# Substitutions in a nanobody designed against a DUF6984 protein

The target was a DUF6984 domain-containing protein from an unclassified member of the Bacteroidota, possibly represented here by just one domain.

Target sequence: MRKLYQKEKLLINCILEGKSHEYDIENLYVSEMNDGGMGSLYFIMEDKDEHYRKMGRMIVEKQFLDTDNVPILVSLNVDEDGYLFELDIWRADFGIILEYPTC

Starting nanobody (VHH): QVQLVETGGGLVQAGGSLRLSCATSGFTISGRPVGWYRQAPGKERELVASIIRRGIIYYADSVKGRFTISRDNAKNTISLEMNSLKPDDTAVYYCNIQLSPDPGDQNWGQGTQVTVSS

Predicted structure:
């Protein structure tokens, strides 16, 4: 469990397009997914039991290109209560991200 | 629990065609990345083609231009059209649906054997 890196904050701010203040991203805790180096994150809520948090919906999605022109899809999901749940990063070949997405 | 059943494999002459099909149950494929993989004897399983969203499709260089991946969200099925088959395409073919970027305990089906004779 850790706080967001600066590059992750920049990505989240970019894909939320000025709405990031609604989610207090500076104070969020995350853990890295074991996703083969695509960079996906779980958002951790210390005051909630993880057993009761369920995926609600995707709130935003944005496409990028990696340095080798393979598409990358970034989506941000909230739980059923509207709290940030996952940052999903998909490289189209499911391989390691060569360069972290930036706007 | 996700269940996957691959069908459509068989023995085919080089230059021939096959259409593989993957029936999925236990979860909807809508909104989820999907892929076809293959594994030849003594080799690691490799991604052949994937769809992460409509219009965002990947093909391995070895099959680009010959294979076409598609999905039917209403039928919960994934397909692989294979044309101009080569002996090097001989493998067991598997489909998979990605529930999250974290693969966790992903279920693999039995696969379907494709054998291309020269």
């Amino acid at each position: 469990m850790r706080k967001l890196y600066q590059k992750e904050k920049l990505l989240i701010n970019c894909i939320l397009e000025g709405k990031s203040h609604e989610y207090d991203i500076e104070n969020l805790y995350v853990s890295e997914m074991n996703d083969g180096g695509m960079g996906s994150l779980y958002f951790i809520m210390e005051d909630k039991d993880e057993h009761y948090r369920k995926m609600g919906r995707m709130i935003v999605e944005k496409q990028f290109l990696d340095t080798d022109n393979v598409p990358i899809l970034v989506s941000l999901n909230v739980d059923e209560d509207g709290y940030l749940f996952e940052l999903d990063i998909w490289r189209a070949d499911f391989g390691i991200i060569l360069e972290y997405p930036t706007c | 629990q996700v269940q996957l059943v691959e069908t459509g494999g068989g023995l085919v002459q080089a230059g021939g065609s096959l259409r593989l099909s993957c029936a999925t149950s236990g979860f909807t494929i809508s909104g989820r990345p999907v892929g076809w993989y293959r594994q030849a004897p003594g080799k690691e399983r490799e991604l052949v083609a994937s769809i992460i969203r409509r219009g965002i499709i990947y093909y391995a260089d070895s099959v680009k231009g010959r294979f076409t991946i598609s999905r039917d969200n209403a039928k919960n099925t994934i397909s692989l059209e294979m044309n101009s088959l080569k002996p090097d395409d001989t493998a067991v073919y598997y489909c998979n649906i990605q529930l999250s970027p974290d693969p966790g305990d992903q279920n693999w089906g039995q696969g379907t054997q494709v054998t291309v004779s020269s």

The site comprised target strands carrying Y42, E61, Q63, P71, L73, D88 and W90, together with loops that included M33–D35, S40 and A92–F94. In the starting model, the binder's CDR2 ran from target E61 to F94, its CDR3 reached toward M33 and Y42, and CDR1 and framework residues also met F94. Residues are numbered sequentially along each chain, without an antibody numbering scheme.

Every structure and binding outcome described here was predicted by computer, and none was measured. Each trial placed substitutions in the binder and compared the result with the best design so far.

## Trial 1: I56L and D102K

In CDR2, I56 lay against target Q63 and P71, while D102 in CDR3 touched target M33 and hydrogen-bonded to Y42. With both replaced, the nanobody was a much poorer predicted binder. No reliable pose emerged. Lysine cannot accept a hydrogen bond as aspartate can, which may have mattered, but the leucine could also have been responsible.

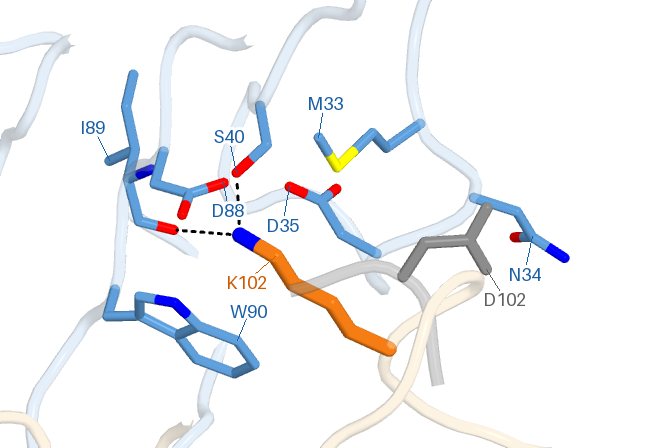
D102K near target M33, D35 and D88, with the old side chain in gray, the new one in orange and target residues in blue. Throughout, dashed lines are the polar contacts of just the one model drawn; the text goes by what most predictions agree on, which may be fewer bonds.

## Trial 2: D102Y

The aspartate contacting target M33 and Y42 was replaced on its own. The predicted effect was negative. Y102 only brushed target N34, the hydrogen bond to Y42 disappeared, and binder P101 lost target S40 and D88, although I52 gained L73. The bulky ring probably could not occupy the aspartate's place and disturbed the adjoining loop.

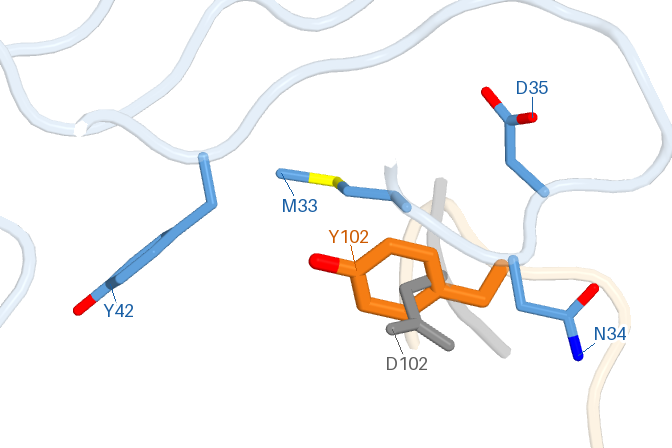
D102Y with target M33, N34, D35 and Y42.

## Trial 3: P103L

P103 in CDR3 had made only glancing contact with target N34 and D35. With leucine there, the modelled interaction became much stronger, and the substitution was kept. L103 rested against both residues and formed a backbone-to-backbone hydrogen bond with N34, while framework Y37 lost target F94. Proline lacks a backbone NH and restricts the chain, so its removal plausibly let CDR3 pair with the target loop.

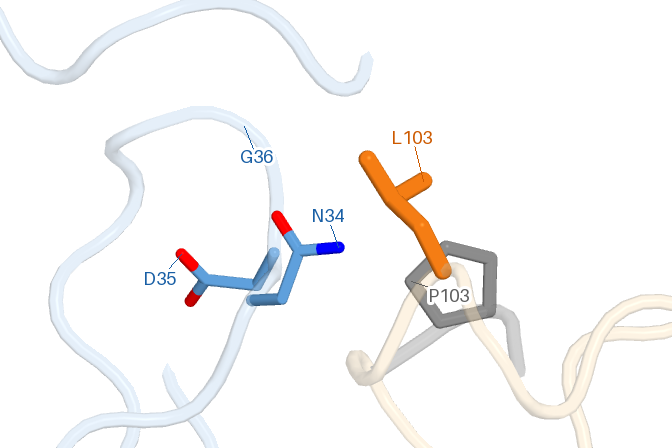
P103L beside target N34, D35 and G36.

## Trial 4: V34A, I52N and L103P

V34 in CDR1 grazed target F94, I52 in CDR2 sat against W90, A92 and F94, and L103 held the N34 backbone. This variant was less likely to bind, by the model. Its pose differed: N52 hydrogen-bonded to target D88 and touched W90, P103 met G95 and I96, and A34 still grazed F94. Losing both a hydrophobic side chain and the backbone bond may have unseated the binder.

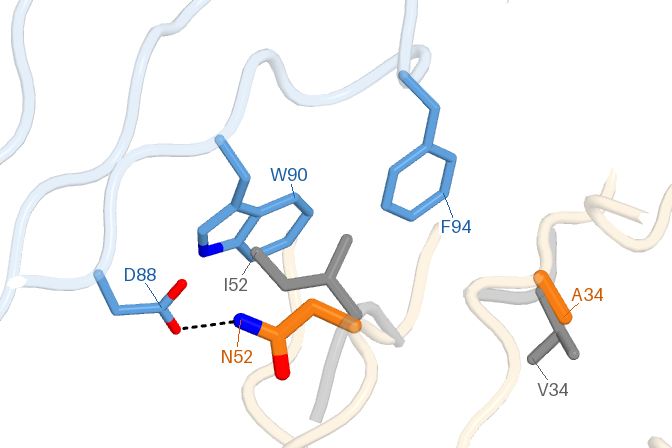
I52N and V34A with target D88, W90 and F94, the old binder laid onto the new pose.

## Trial 5: I56V, L103I and D105E

I56 touched target Q63 and P71, L103 engaged N34 and D35, and D105 in CDR3 just reached Y42. These conservative substitutions were expected to hurt considerably. I103 preserved the leucine's contacts, backbone bond included, but V56 lost Q63, E105 made no lasting contact, and binder D102 no longer lay against Y42. Several small losses may have added up, though they hardly explained so large a change.

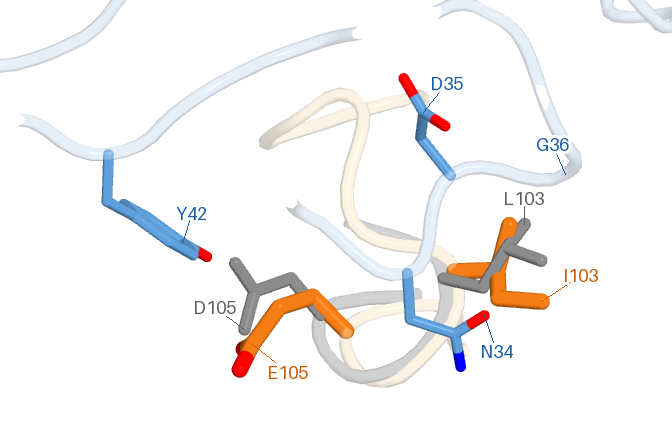
L103I and D105E with target N34, D35 and Y42.

## Trial 6: I52M and Q98L

Both I52 and the CDR3 residue Q98 leaned on target W90 and F94, and I52 also touched A92. The predicted effect was strongly negative, and the complex could not be modelled with confidence. Both new side chains were hydrophobic, suggesting that this aromatic patch required a particular shape as well as nonpolar character.

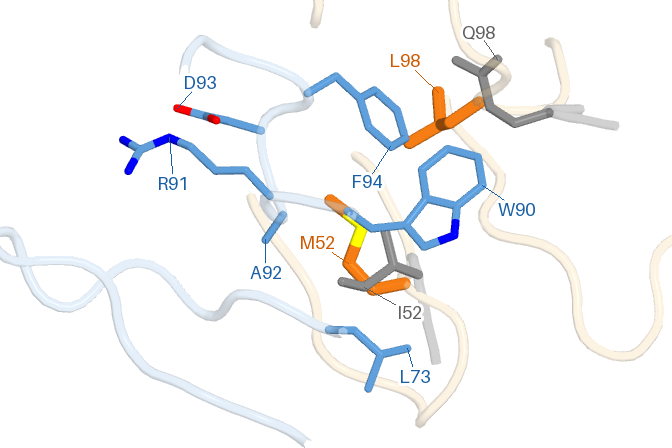
I52M and Q98L near target W90, A92 and F94, the variant laid onto the earlier design's pose.

## Trial 7: L99R

L99 in CDR3 had no persistent contact with the target. Arginine there made a far poorer predicted binder. R99 did form a salt bridge with target D88, hydrogen-bond to S40 and touch M33 and W90, and binder R54 and I56 gained E61 and L73, respectively. However, the pose shifted and binder P101 lost M33, S40 and D88. The arginine apparently competed for a surface that proline served better.

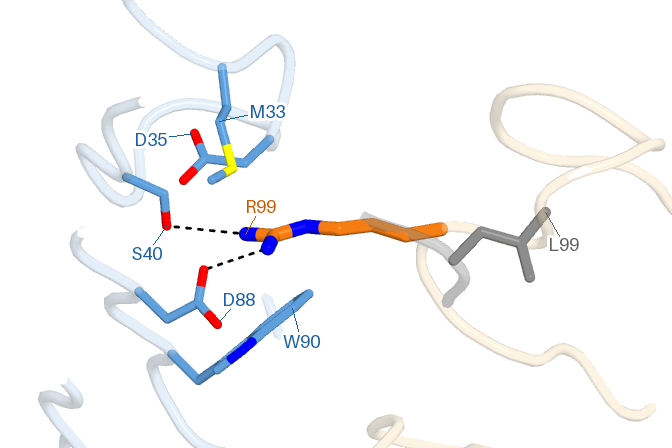
L99R with target M33, S40, D88 and W90, the old binder laid onto the new pose.

## Trial 8: S50Y

S50 in CDR2 hydrogen-bonded to the backbone of target A92 and lay against F94. The modelled interaction became much weaker with tyrosine, and no dependable pose was found. A small hydroxyl side chain can approach a backbone closely, whereas the ring probably crowded the target loop and forfeited that bond.

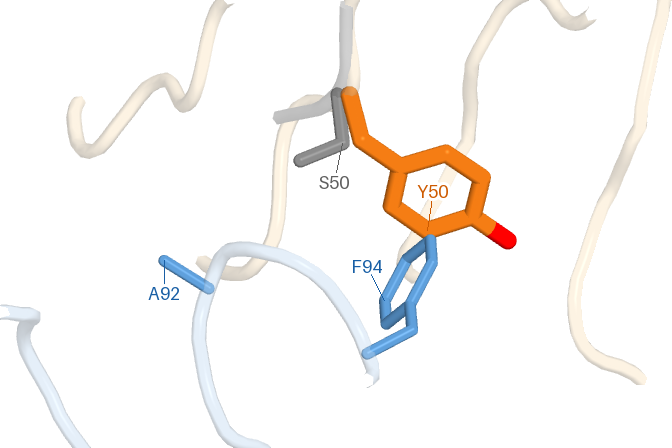
S50Y beside target A92 and F94, the variant laid onto the earlier design's pose.

## Trial 9: I52Y

This trial changed only the isoleucine nestled among target W90, A92 and F94. By the model, the variant was far less likely to bind. Its placement was uncertain, but a reasonable inference was that tyrosine did not fit a space suited to a compact, branched side chain.

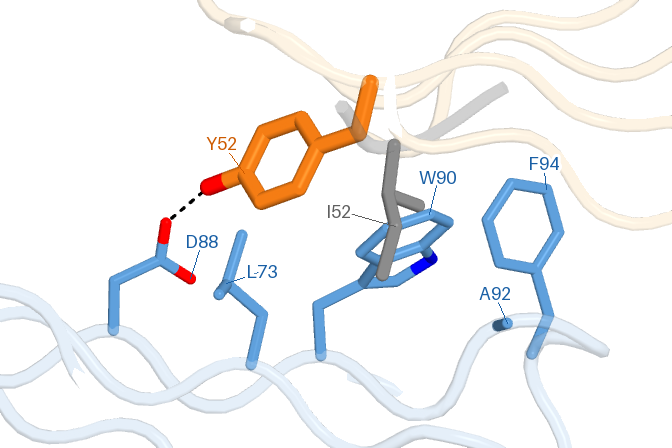
I52Y with target L73, W90, A92 and F94.

## Trial 10: S50Y, R53K and I56Y

Within CDR2, S50 bonded to target A92 and I56 covered Q63 and P71. R53 formed a salt bridge with target E61, touched L73 and hydrogen-bonded to S75. The combination was expected to hurt greatly and gave no trustworthy pose. S50Y had done the same alone, so little could be learned about the other substitutions.

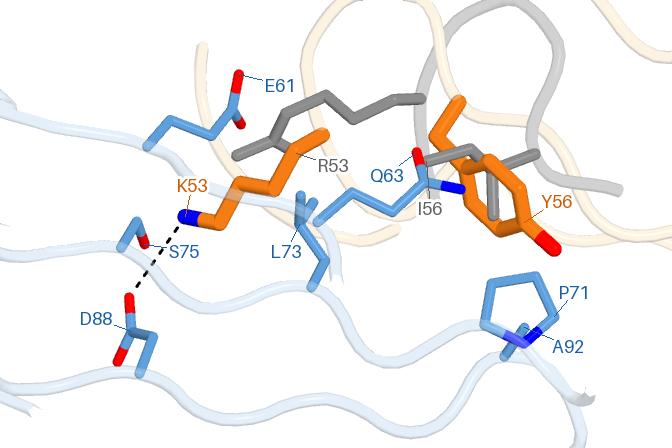
R53K and I56Y with target E61, Q63, P71, L73 and S75.

## Trial 11: V34I and P101K

V34 lightly touched target F94, and P101 in CDR3 sat against M33, S40, D88 and W90. The modelled interaction weakened. I34 behaved like valine, while K101 formed salt bridges with target D35 and D88 and hydrogen bonds to S40 and the I89 backbone. CDR2 also gained contacts, but binder D102 lost target Y42 and L103 lay less closely against N34. As with L99R, reaching D88 with a positive charge seemed to cost neighboring CDR3 contacts.

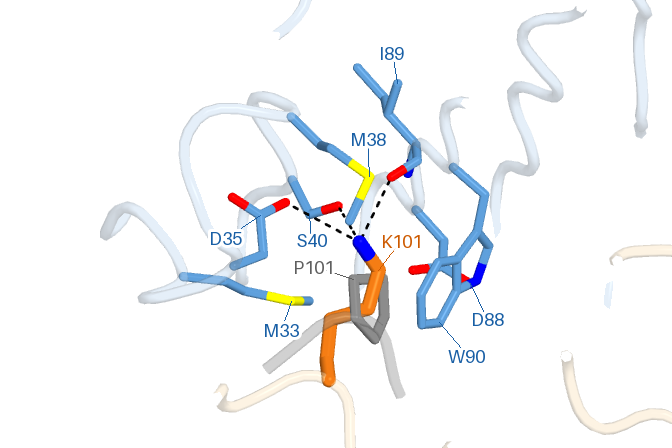
P101K with target D35, S40, D88, I89 and W90.

## Trial 12: P33A and V34S

In CDR1, P33 rested on target W90 and F94, and V34 skimmed F94. The pair produced a better predicted binder and was carried forward. A33 and S34 kept those contacts, while binder R54 gained a salt bridge with target E61 and a hydrogen bond to its backbone. Binder I52, R53 and Q98 lost target W90, L73 and F94, respectively. The smaller residues may have let CDR2 settle toward E61, although neither substitution was tested alone.

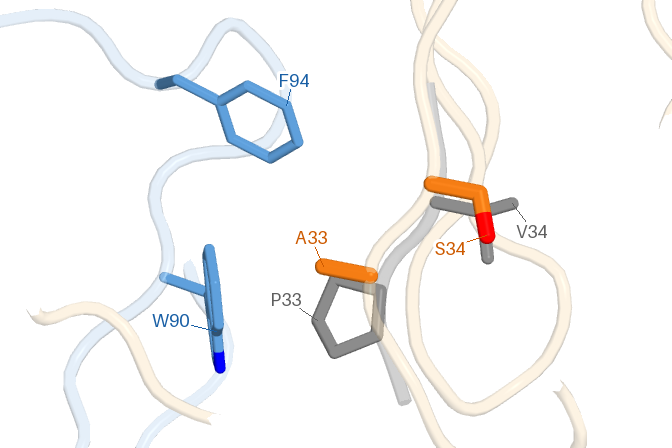
P33A and V34S with target W90 and F94.

## Trial 13: I52F, Y58N and L103A

I52 now touched target L73 and F94, Y58 in CDR2 covered A92 and D93, and L103 engaged N34 and D35. The predicted effect was large and negative, with no credible pose. Added bulk at position 52 recalled I52Y, but shrinking the other side chains could also have removed useful contact surface.

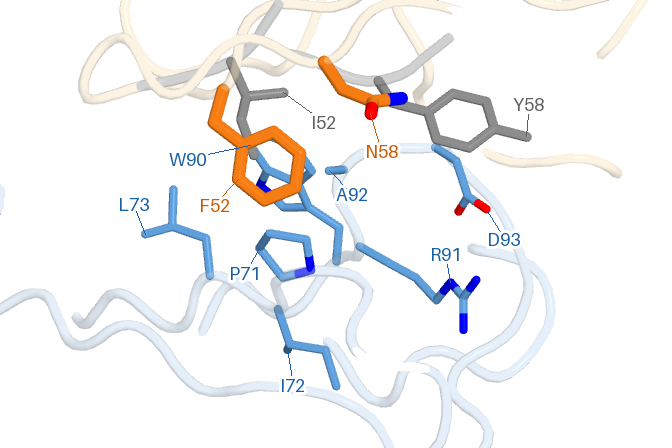
I52F and Y58N with target L73, W90, A92 and D93.

## Trial 14: Y58D, S100T and D102P

Y58 lay over target A92 and D93, S100 in CDR3 grazed M33, Y42, E86 and W90, and D102 contacted M33 and bonded to Y42. The variant was a much poorer predicted binder whose position remained unresolved. D58 may have repelled target D93, and proline could not have supplied the aspartate's side-chain hydrogen bond.

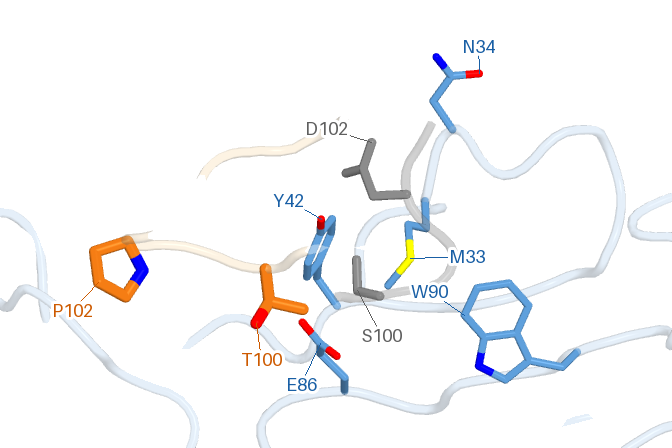
S100T and D102P near target M33, Y42 and E86, the variant laid onto the earlier design's pose.

## Trial 15: Y58F, P101G and Q106E

Y58 touched target A92 and D93, P101 filled the surface around M33, S40, D88 and W90, and Q106 in CDR3 had no regular partner. The modelled interaction weakened sharply. F58 kept the tyrosine's contacts and E106 stayed unengaged, but G101 made only faint ones. Despite some gains elsewhere, binder R54, D102 and L103 loosened their hold on target E61, Y42 and N34, respectively. Losing proline's ring and rigidity was the likeliest cause, though it was not isolated.

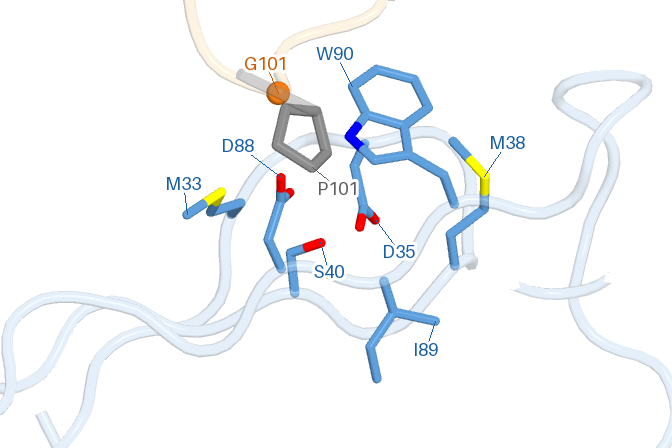
P101G with target M33, S40, D88 and W90.

## Trial 16: I56L, P101Y and L103K

I56 spanned target Q63, P71 and L73, P101 lay by M33 and W90, and L103 met N34 and D35. The model rated this variant far less likely to bind and could not place it reliably. Tyrosine may have been too large for the proline's niche, but the individual effects could not be separated.

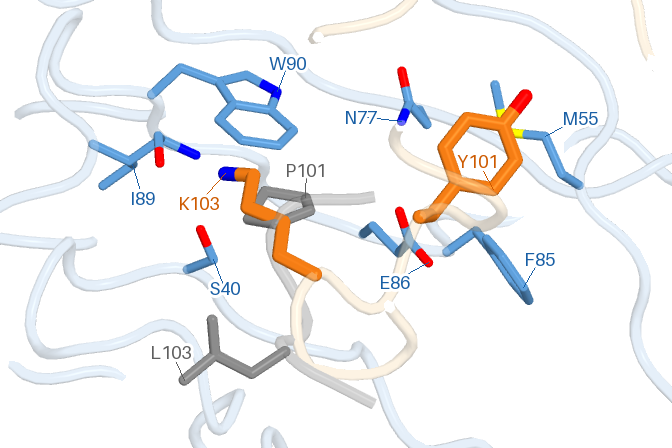
P101Y and L103K near target S40, E86 and W90, the variant laid onto the earlier design's pose.

## Trial 17: I57K, Y58F and Q98R

I57 in CDR2 had no consistent target contact, Y58 covered target A92 and D93, and Q98 touched W90. Together the substitutions were expected to help, and all were retained. K57 remained unengaged, F58 preserved the ring's contacts, and R98 reached target F94 as well as W90. Arginine can stack against aromatic rings, and added positive charge may have suited this acidic site, but no single substitution could be credited.

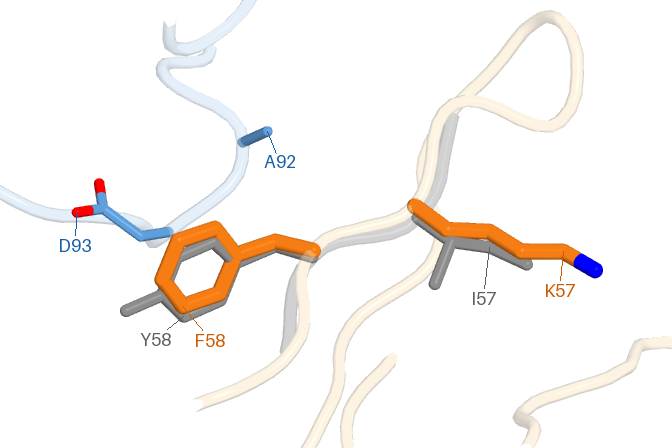
Y58F and I57K with target A92 and D93.

## Trial 18: I52V, R53G and F58R

I52 contacted target L73, A92 and F94, R53 touched M58 and formed a salt bridge with E61, and F58 covered A92 and D93. The predicted effect was heavily negative, leaving no convincing pose. Trimming the isoleucine and removing both the R53 charge and the aromatic ring probably deprived CDR2 of too much support.

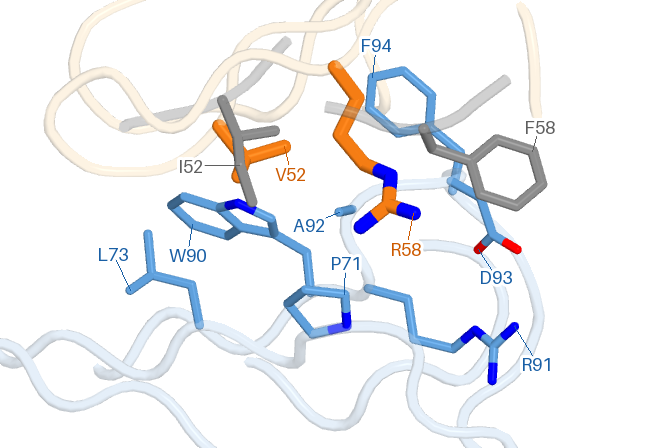
I52V and F58R with target L73, A92, D93 and F94.

## The resulting design

The best design overall came from trial 17 and carried P33A, V34S, I57K, Y58F, Q98R and P103L. It was a far better predicted binder than the starting nanobody, with a confidently modelled interface.

Final sequence: QVQLVETGGGLVQAGGSLRLSCATSGFTISGRASGWYRQAPGKERELVASIIRRGIKFYADSVKGRFTISRDNAKNTISLEMNSLKPDDTAVYYCNIRLSPDLGDQNWGQGTQVTVSS

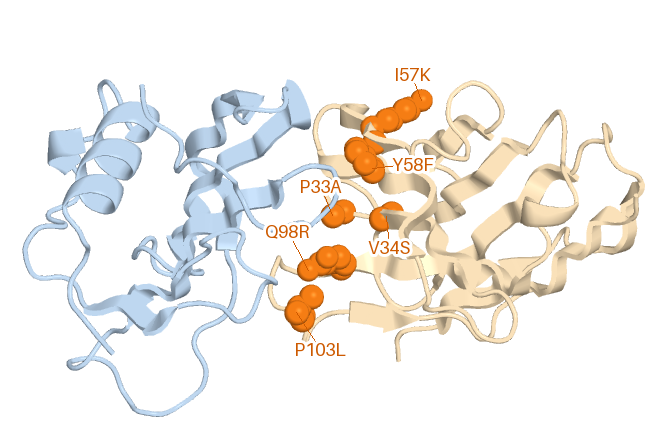
The whole final complex, with the target in pale blue, the binder in pale orange and side chains that differ from the start as orange spheres.

## What the predictions favored

Around target W90 and A92–F94, the predictions favored a close fit: a small hydrogen-bonding serine at binder position 50, isoleucine at 52 and an aromatic ring at 58, supported by A33, L47 and R98. Binder R53 and R54 supplied positive charge to target E61, while I56 covered Q63, P71 and L73.

In CDR3, they favored compact, rigid P101 against target M33, S40, D88 and W90, D102 bonded to Y42, and leucine at 103 with its backbone paired to N34. Only P103L was shown to improve predicted binding by itself, since the other retained substitutions came in groups.

The predictions argued against tyrosine at binder positions 50, 52 and 102, arginine at 99, and proline at 103. Every variant that replaced I52, I56, P101 or D102 fared worse, although most carried other changes too. New salt bridges to target D88 were best avoided when they came at the expense of the existing CDR3 contacts.